# Designing a minibinder for a Streptomyces RNA-binding domain-containing protein

Target sequence: MVKDLKSALVTLDAQEPGSLLGLRETQWLDAKAAPYQLADPKAVEELAKDVAAFANGGGGIIVIGIATRPEHDEEVLDHIVGLNPAAVNVDQIRKLIRQWITPAPRGVRVGWSGADGERVVFIDVPEQAVGTLFVVLMAILENRQVRSSLHLVDL

Starting binder sequence: SELLDLIEARIELVEEAIRELVDAYNRVPLSDREIRARIARAIDHLSRIGDVLSEQYFRELAREAARQQ

A model of the two together, with the target as the first chain:
Amino acid sequence: MVKDLKSALVTLDAQEPGSLLGLRETQWLDAKAAPYQLADPKAVEELAKDVAAFANGGGGIIVIGIATRPEHDEEVLDHIVGLNPAAVNVDQIRKLIRQWITPAPRGVRVGWSGADGERVVFIDVPEQAVGTLFVVLMAILENRQVRSSLHLVDL
Amino acid sequence: SELLDLIEARIELVEEAIRELVDAYNRVPLSDREIRARIARAIDHLSRIGDVLSEQYFRELAREAARQQ
């Protein structure tokens, strides 16, 4: 039975994201029905802010591919939407988290969970060292590097 | 665009200052609450400036994209 961050991660690592259904979003669990649209810098900022909030707190999980429904004052994980594997580039998510959050949170994992047709992506943000402040910075420099030659000396 | 280059240069300076202040903040002992609070306020001020600059940057980027149509 899933009741805390540790047991949720065990379930996700076991490829059983359906065990998260019925849980409510809380200080350690956030669910998104659809992937972040990472071609949009505002969506990248949202991803970074969501991760940094867990890094500045006690850690947490973002699950992408689960729809929620309102129940009283809370959001409950309602059903698996599932993700097209081509719709989410987990390596890109890992890179953006490292680039857009300063300092980079330690030990962040991004992975797939579930079976074909019911697959989700999860972002595991571990608890960070006490007293460490994480800040989201706009990655303007990284945008310039994508559009420019990389033959120049370090910034 | 000359305007985009100018905004980018300002963003780079703000972000570099924030990086230095975050690094400093994270090296100050937890017991030095006044020093940490002063650095945190400086980070907050710079972050607000960065938000304004980023809004200007993306607004100008959208404006240039519209002109190319």
């Amino acid at each position: 039975m899933v009741k805390d961050l540790k047991s949720a991660l065990v379930t996700l690592d076991a490829q059983e994201p359906g065990s998260l259904l019925g849980l409510r979003e809380t200080q350690w669990l956030d669910a998104k029905a659809a992937p972040y649209q990472l071609a949009d810098p505002k969506a990248v900022e949202e991803l970074a802010k969501d991760v940094a909030a867990f890094a500045n707190g006690g850690g947490g999980i973002i699950v992408i591919g689960i729809a929620t429904r309102p129940e009283h004052d809370e959001e409950v994980l309602d059903h698996i939407v599932g993700l097209n594997p081509a719709a989410v580039n987990v390596d890109q998510i890992r890179k953006l988290i490292r680039q857009w959050i300063t300092p980079a949170p330690r030990g962040v994992r991004v992975g797939w969970s579930g079976a074909d047709g019911e697959r989700v992506v999860f972002i595991d943000v571990p608890e960070q060292a006490v007293g460490t402040l994480f800040v989201v910075l706009m990655a303007i420099l990284e945008n310039r590097q994508v559009r420019s030659s990389l033959h120049l000396v370090d910034l | 665009s000359e305007l985009l280059d100018l905004i980018e240069a300002r963003i780079e300076l703000v972000e570099e200052a924030i990086r230095e202040l975050v690094d400093a903040y994270n090296r100050v002992p937890l017991s030095d609450r006044e020093i940490r609070a002063r650095i945190a306020r400086a980070i907050d001020h710079l972050s607000r400036i960065g938000d304004v600059l980023s809004e200007q940057y993306f607004r100008e980027l959208a404006r240039e994209a519209a002109r190319q149509q």

All structures and effects on binding described here are computed predictions, and none has been measured.

## N26D

How does N26D change affinity for the target? It probably lowers it sharply. Asn26, in the binder's first helix, rests against the target's Thr132 and hydrogen-bonds to the backbone of Leu133. With aspartate, no reliable bound arrangement emerges. Aspartate has nearly the same shape but is charged and cannot donate a hydrogen bond, so the neutral amide seems to matter. The starting design remains the baseline.

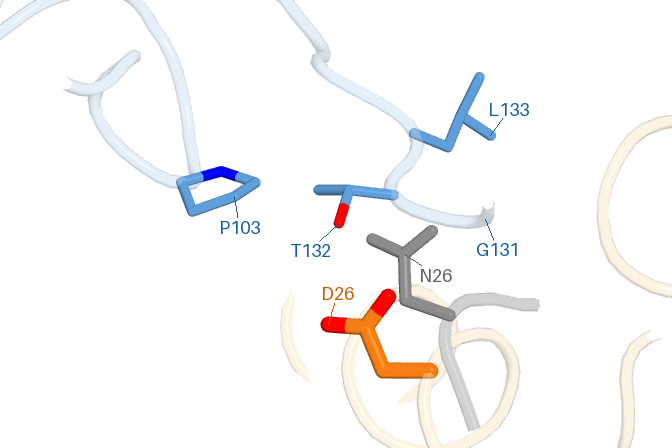
N26D beside target Thr132 and Leu133, with the old side chain in gray, the new one in orange and target residues in blue. Only one of the repeated predictions is pictured each time, with dashes for its possible hydrogen bonds; some don't hold up in repeat predictions, and the text doesn't count them.

## V22I

What happens to binding when the binder carries V22I? It probably deteriorates greatly. Val22, a turn earlier in the same helix, nestles against the target's Thr102 and Val135, whereas the isoleucine candidate cannot be placed on the target with confidence. Isoleucine adds only one carbon, which suggests a snug site. Val22 stays.

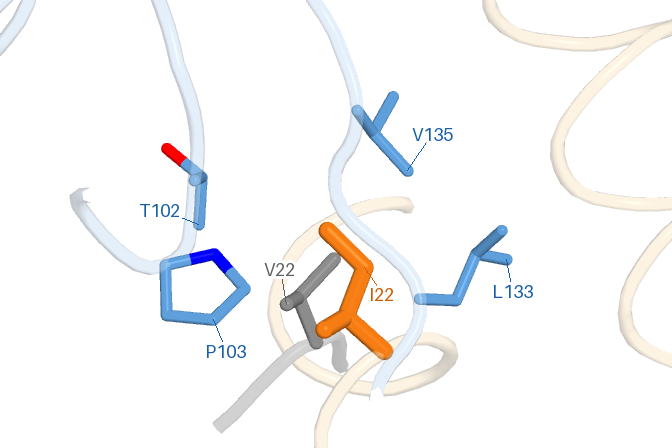
V22I with target Thr102, Pro103, Leu133 and Val135.

## N26L and L30K

How do N26L and L30K together affect recognition of the target? Recognition is predicted to suffer badly, and again no dependable complex forms. Leucine cannot make the side-chain hydrogen bond from binder position 26 to target Leu133. Lysine puts a charge in the binder's loop, where Leu30 lies against target Gly131. This candidate alone cannot separate the two effects, and neither substitution is kept.

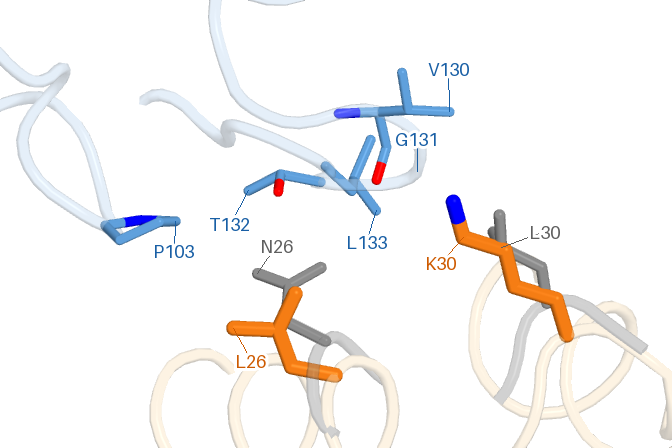
N26L and L30K, laid onto the earlier design's pose, near target Gly131, Thr132 and Leu133.

## E8Q and R19F

Might the candidate with E8Q and R19F be expected to bind better or more poorly? Poorer binding is expected. In the first helix, Glu8 touches target Ile140 and forms a salt bridge with Arg147, while neutral Gln8 only grazes Ile140 and Ser148. Arg19 hydrogen-bonds to target Thr102 and leans on Leu137, while Phe19 just rests on Thr102. The binder also moves, losing contacts with target Met138. Either lost polar interaction could contribute, and the baseline stands.

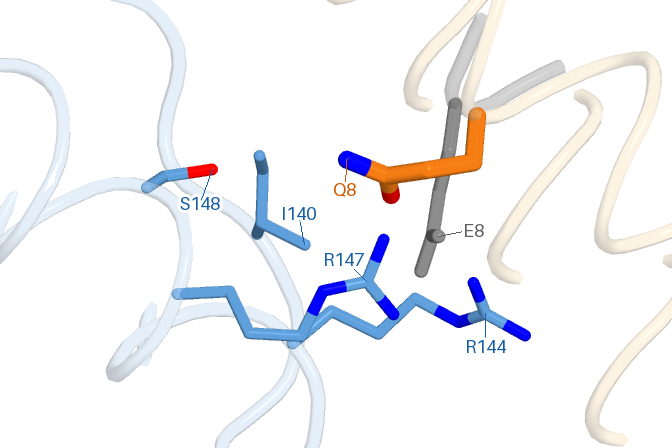
E8Q with target Ile140, Arg144, Arg147 and Ser148.

## E15Y

Does E15Y improve binding, or is it a liability? It is a predicted liability. Midway along the first helix, Tyr15 does what Glu15 does, touching target Leu137 and Met138 and hydrogen-bonding to the Met138 backbone. These contacts do not explain the decline, though the binder shifts, perhaps to accommodate the ring. The substitution is dropped.

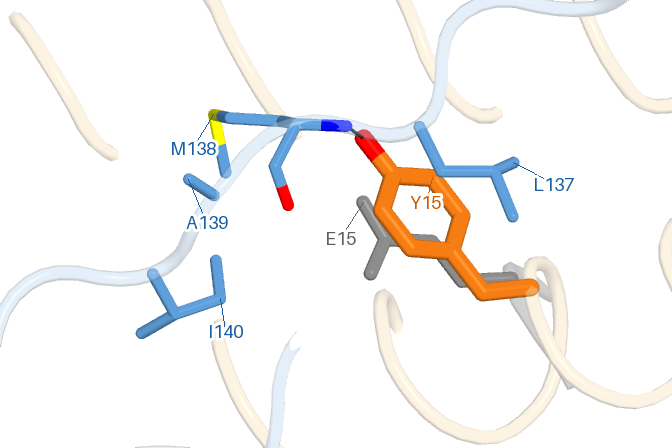
E15Y beside target Leu137, Met138, Ala139 and Ile140.

## F58Y

Is binding gained or reduced with F58Y? The prediction is a gain. Phe58, in the second helix, sits against target Pro41 and Met138. Tyr58 keeps Pro41, trades Met138 for Ile140 and Asn143, and hydrogen-bonds to Asn143 and the backbone of Ala139. The hydroxyl plausibly anchors the ring to the target's loop, outweighing the loss of binder Glu15's hydrogen bond to Met138. This candidate becomes the baseline.

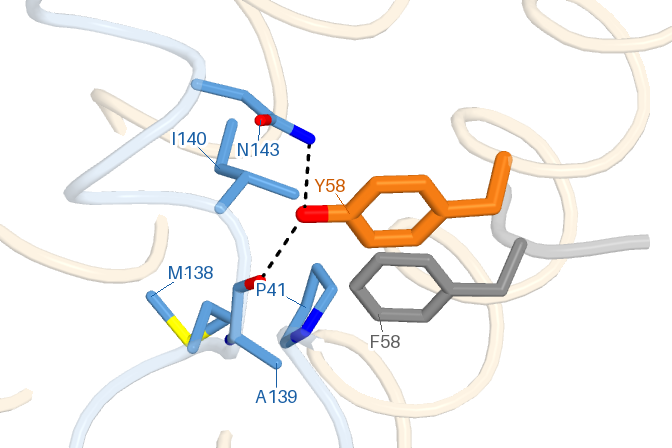
F58Y among target Pro41, Met138, Ala139, Ile140 and Asn143.

## S47Q and Y57F

How do S47Q and Y57F change affinity? Together they probably raise it. In the second helix, Ser47 scarcely reaches target Val135, but the longer Gln47 lies against it and hydrogen-bonds to the backbone of Val136. Phe57 keeps Tyr57's contact with target Ile140 while giving up its contact and hydrogen bond with Arg147. Binder Tyr58 also gains a hydrogen bond to the target's Leu141 backbone. Glutamine's reach is an appealing explanation, but neither substitution is tested alone. Both join the baseline.

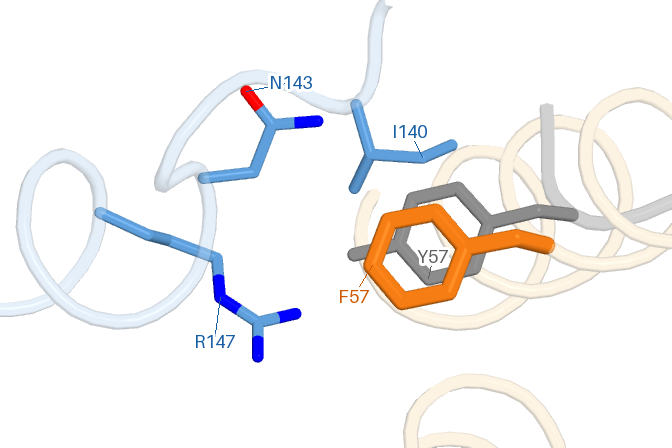
Y57F with target Ile140, Asn143 and Arg147.

## L4W and Y58F

What happens to binding with L4W and Y58F? It probably deteriorates. Leu4, near the binder's N-terminus, only brushes target Arg147, and Trp4 finds no lasting partner. Phe58 still touches target Pro41 and Ile140 but lacks the tyrosine's hydrogen bonds to the Ala139 and Leu141 backbone, and the binder shifts. This fits the earlier benefit of the hydroxyl, although tryptophan may share the blame. Neither is retained.

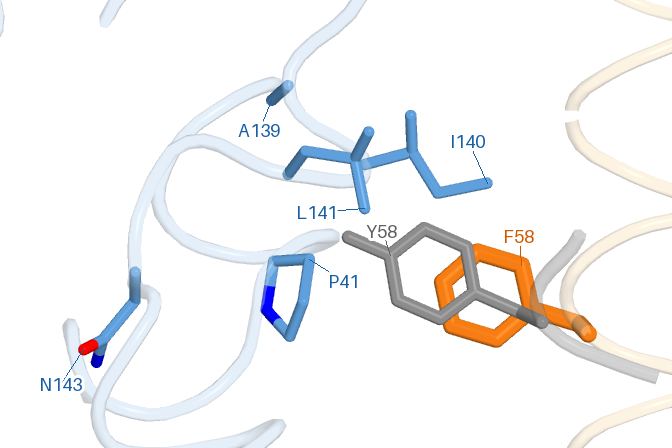
Y58F with target Pro41, Ala139, Ile140, Leu141 and Asn143.

## G50A

What effect does G50A have on how well the binder recognises the target? Recognition is expected to suffer. Gly50, in the second helix, lightly touches target Met138, and Ala50 makes no stable contact. The binder repositions, its Val14 leaves Met138, and its Asp5 and Glu8 lose their salt bridges to target Arg144, though Glu12 gains one. Alanine usually suits a helix better, so glycine's advantage may be the room it leaves for the target. Gly50 stays.

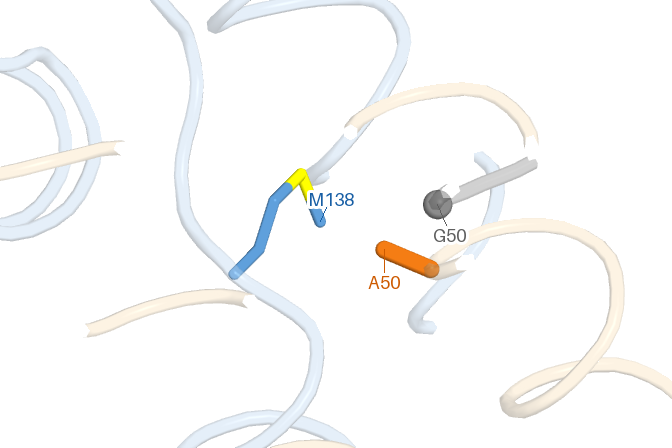
G50A next to target Met138.

## V14I and F57R

Should the candidate with V14I and F57R bind better or more poorly? More poorly, by prediction. Val14, in the first helix, contacts target Met138, but the larger Ile14 does not hold that contact. Arg57 touches target Ile140, as Phe57 does. The binder settles differently and loses its salt bridges to target Arg144. Crowding at position 14 or added positive charge at 57 could be responsible, and the baseline is unchanged.

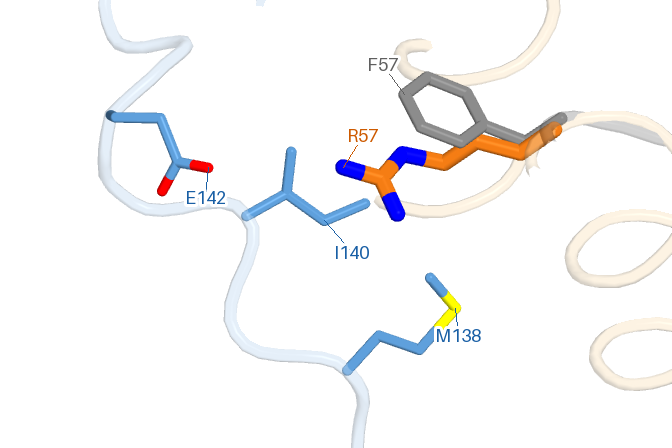
F57R near target Met138, Ile140 and Glu142, with the old binder laid onto the new pose.

## S54Y

Is S54Y a help to binding or a liability? It is probably a liability. Ser54, in the second helix, hardly meets target Ile140. Tyr54 reaches Met138 and Asn143 and hydrogen-bonds to the Met138 backbone, but the binder's Ile11 and Val14 both lose contact with Met138. The large ring may displace existing packing in making its own. It is not carried forward.

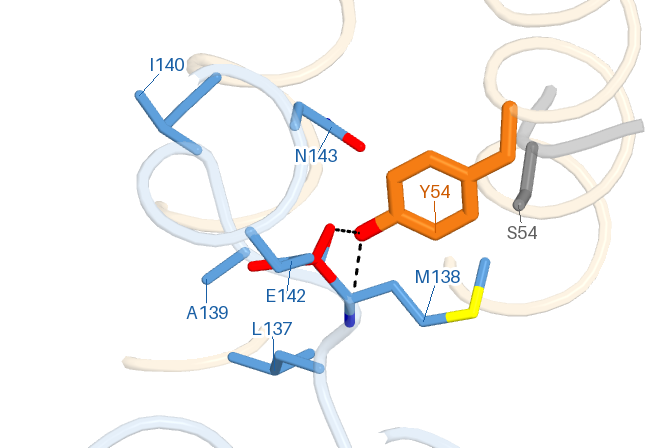
S54Y with target Met138, Ala139, Ile140 and Asn143.

## Y58R

Is binding gained or reduced with Y58R? It is predicted to be reduced. Arg58 forms a salt bridge with target Glu142 but gives up the tyrosine's packing against Pro41 and Ile140 and its hydrogen bonds to the target backbone. The binder's salt bridges to target Arg144 also disappear. A flexible charged side chain seems a poor exchange for an anchored ring, so Tyr58 remains.

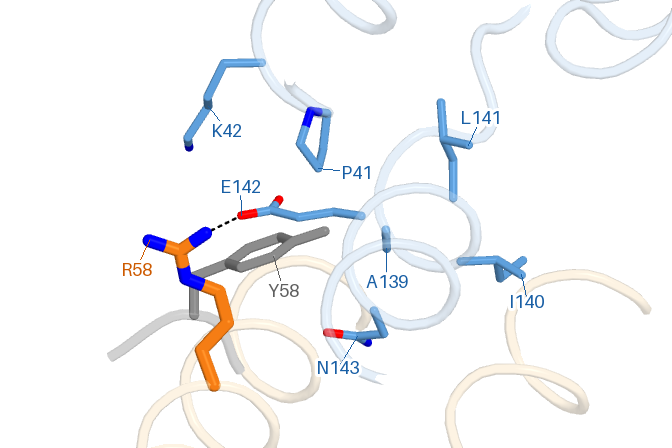
Y58R among target Pro41, Ala139, Ile140, Leu141 and Glu142.

## S54V

How does S54V change affinity? It probably leaves it about the same. Valine fits against target Met138 and Ile140, where serine makes only glancing contact with Ile140. Unlike tyrosine, it costs no contacts elsewhere, which suggests that this position accepts a small side chain without rewarding the extra packing. The baseline keeps Ser54.

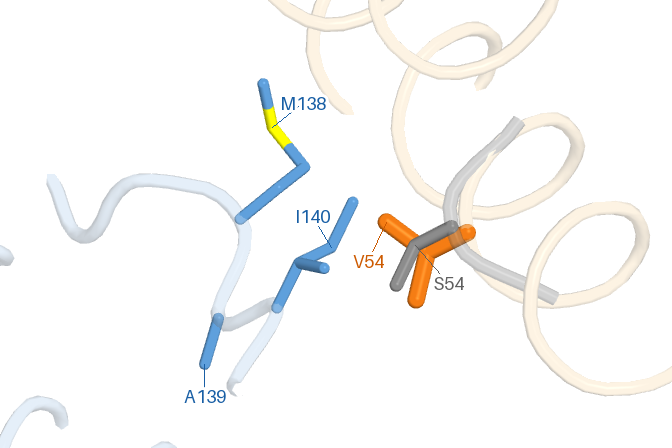
S54V beside target Met138, Ala139 and Ile140.

## V22I and E64A

What happens to binding when V22I is combined with E64A? It probably deteriorates greatly. Ile22 touches target Thr102 and Val135, just as valine does. Late in the second helix, Ala64 meets target Leu155, whereas Glu64 only skims Arg147. The binder shifts and loses its salt bridges to target Arg144. Since V22I alone also fares very poorly, it is the likelier cause. Both substitutions are discarded.

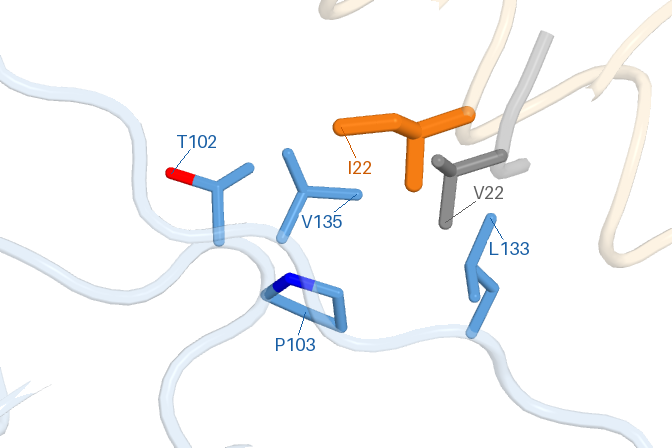
V22I against target Thr102, Pro103, Leu133 and Val135.

## Y25M

How does Y25M affect recognition of the target? Recognition is predicted to suffer severely. Tyr25, toward the end of the first helix, lies on target Leu133, and so does Met25. Farther away, binder Ile11 and Val14 lose target Met138, and binder Asp5 loses Arg144. The local contacts do not account for so large a drop, though a rigid ring may support this end of the interface better than a flexible chain. Tyr25 stays.

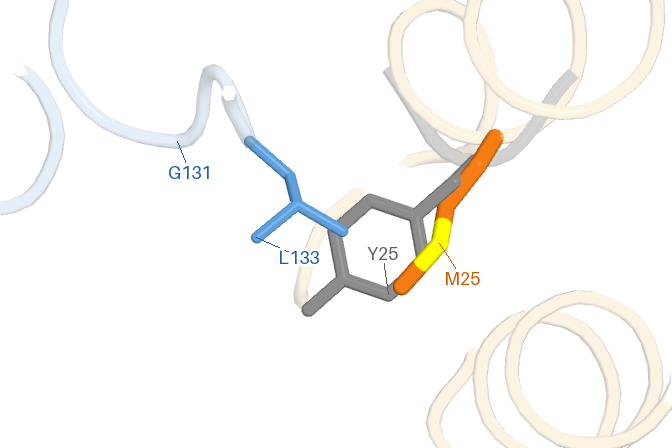
Y25M with target Gly131 and Leu133.

## N26L

Might N26L by itself be expected to strengthen or weaken binding? Much weaker binding is expected. Leu26 still touches target Thr132, but the hydrogen bond to the Leu133 backbone is gone. This substitution is therefore damaging even without L30K. With both aspartate and leucine faring so poorly, the likely requirement is an amide that can pair with the target backbone. The baseline keeps Asn26.

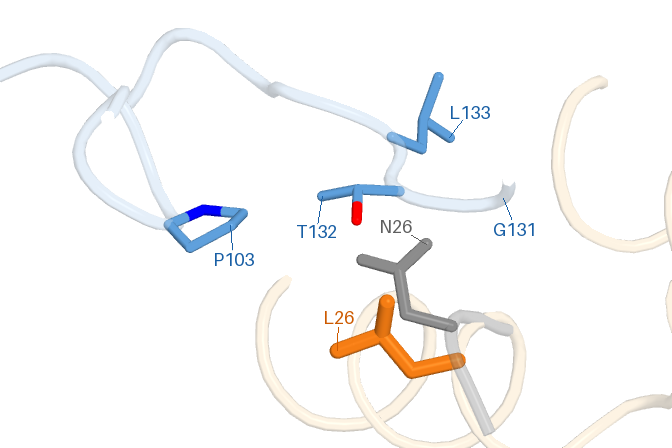
N26L beside target Pro103, Gly131, Thr132 and Leu133.

## Y25W

Does Y25W improve binding, or is it a liability? It is predicted to be a serious liability. Trp25 keeps the contact with target Leu133 and even adds a hydrogen bond to the Gly131 backbone, while the distant salt bridge from binder Asp5 to target Arg144 is lost. These changes leave the size of the decline unexplained. Taken with Y25M, the result suggests that tyrosine's particular shape matters, beyond being hydrophobic or aromatic. Tryptophan is not adopted.

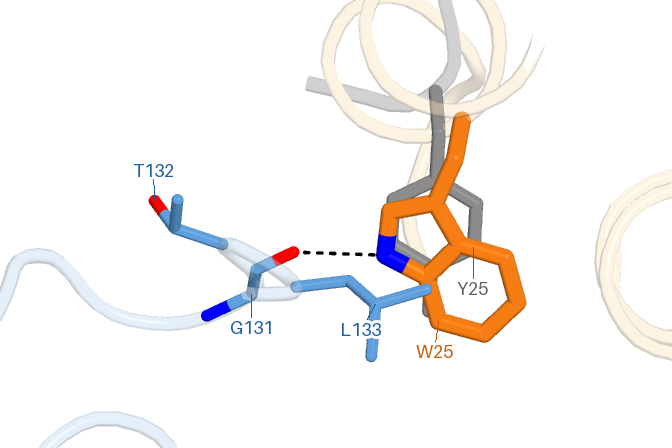
Y25W with target Gly131, Thr132 and Leu133.

## D5E and R19Y

Is binding gained or reduced with D5E and R19Y? It is probably reduced. Asp5, early in the first helix, pairs with target Arg144, but Glu5 has no consistent partner despite carrying the same charge. Tyr19 rests on target Thr102, as Arg19 does, and binder Tyr58 loses its hydrogen bond to the target's Leu141 backbone. Both candidates with a ring at position 19 fall behind, but each carries a second substitution, so the cause remains open. The baseline holds.

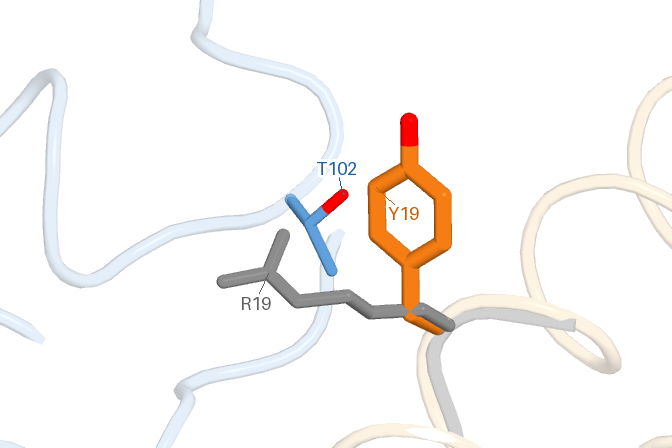
R19Y near target Thr102, with the old binder laid onto the new pose.

## E15N

How does E15N change affinity? It probably raises it. In the baseline, Glu15 touches target Leu137 and Met138 but no longer hydrogen-bonds to the Met138 backbone. Asn15 restores that bond and stays against Leu137. Nearby, binder Ile18 gains contact with target Val135 and binder Arg19 with Leu137, while an unfavorable approach between binder Asp51 and target Glu45 disappears. Tyrosine at position 15 also makes the hydrogen bond yet fares worse, so the advantage may lie in making it with a compact, neutral side chain. This candidate becomes the baseline.

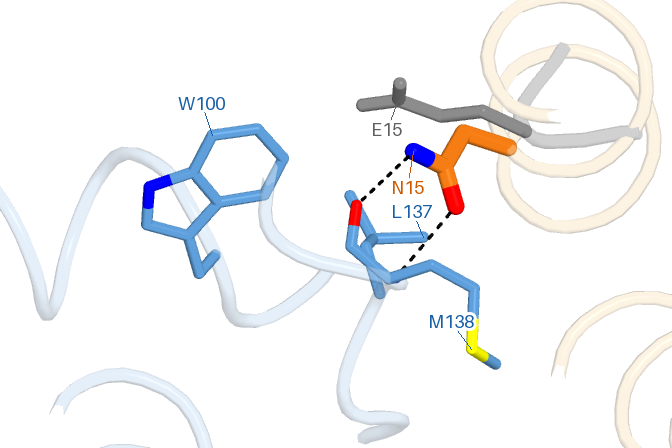
E15N with target Trp100, Leu137 and Met138.

## The resulting design

The best design overall carries E15N, S47Q, Y57F and F58Y. It is predicted to bind far better than the starting design, and its interface is modelled with confidence.

Final binder sequence: SELLDLIEARIELVNEAIRELVDAYNRVPLSDREIRARIARAIDHLQRIGDVLSEQFYRELAREAARQQ

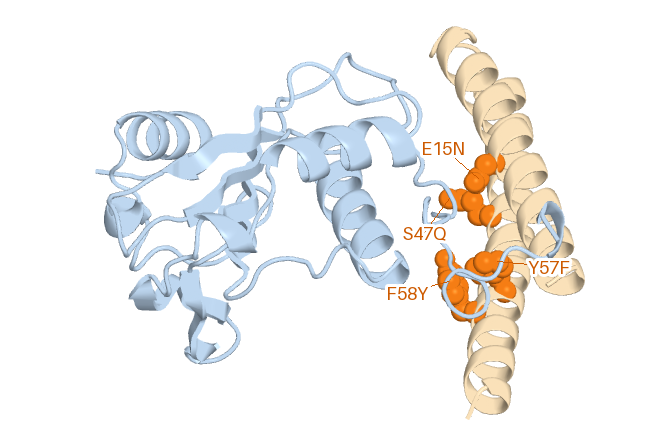
The whole final complex, with the target in pale blue, the binder in pale orange and the side chains that differ from the start as orange spheres.

## What this target wants from a binder

The predictions favor a binder that follows the target's loop from Gly131 to Ile140, covering its hydrophobic side chains and hydrogen-bonding to its backbone. On the binder, compact neutral amides suit positions 15 and 26, which pair with the backbone of target Met138 and Leu133. Tyrosine suits position 58, where it rests on target Pro41 and bonds to the Ala139 backbone. Binder Arg36 adds a hydrogen bond to the backbone of target Gly131.

For packing, the predictions favor valine at binder position 22, against target Thr102 and Val135, and tyrosine at 25, against Leu133. Binder Ile11, Ile18, Arg19, Leu30 and Ile43 cover more of this surface. Gln47 and Phe57, near target Val135 and Arg144 respectively, are favored as a pair. Acidic side chains at binder positions 5 and 8 complement target Arg144, although their individual contributions are not isolated.

The predictions argue most strongly against disturbing binder positions 22, 25 and 26, where even similar side chains carry a large cost. They also disfavor tyrosine at 15 or 54, alanine in place of Gly50, and arginine at 58. On this target, an added contact appears worthwhile only when the rest of the interface can accommodate it.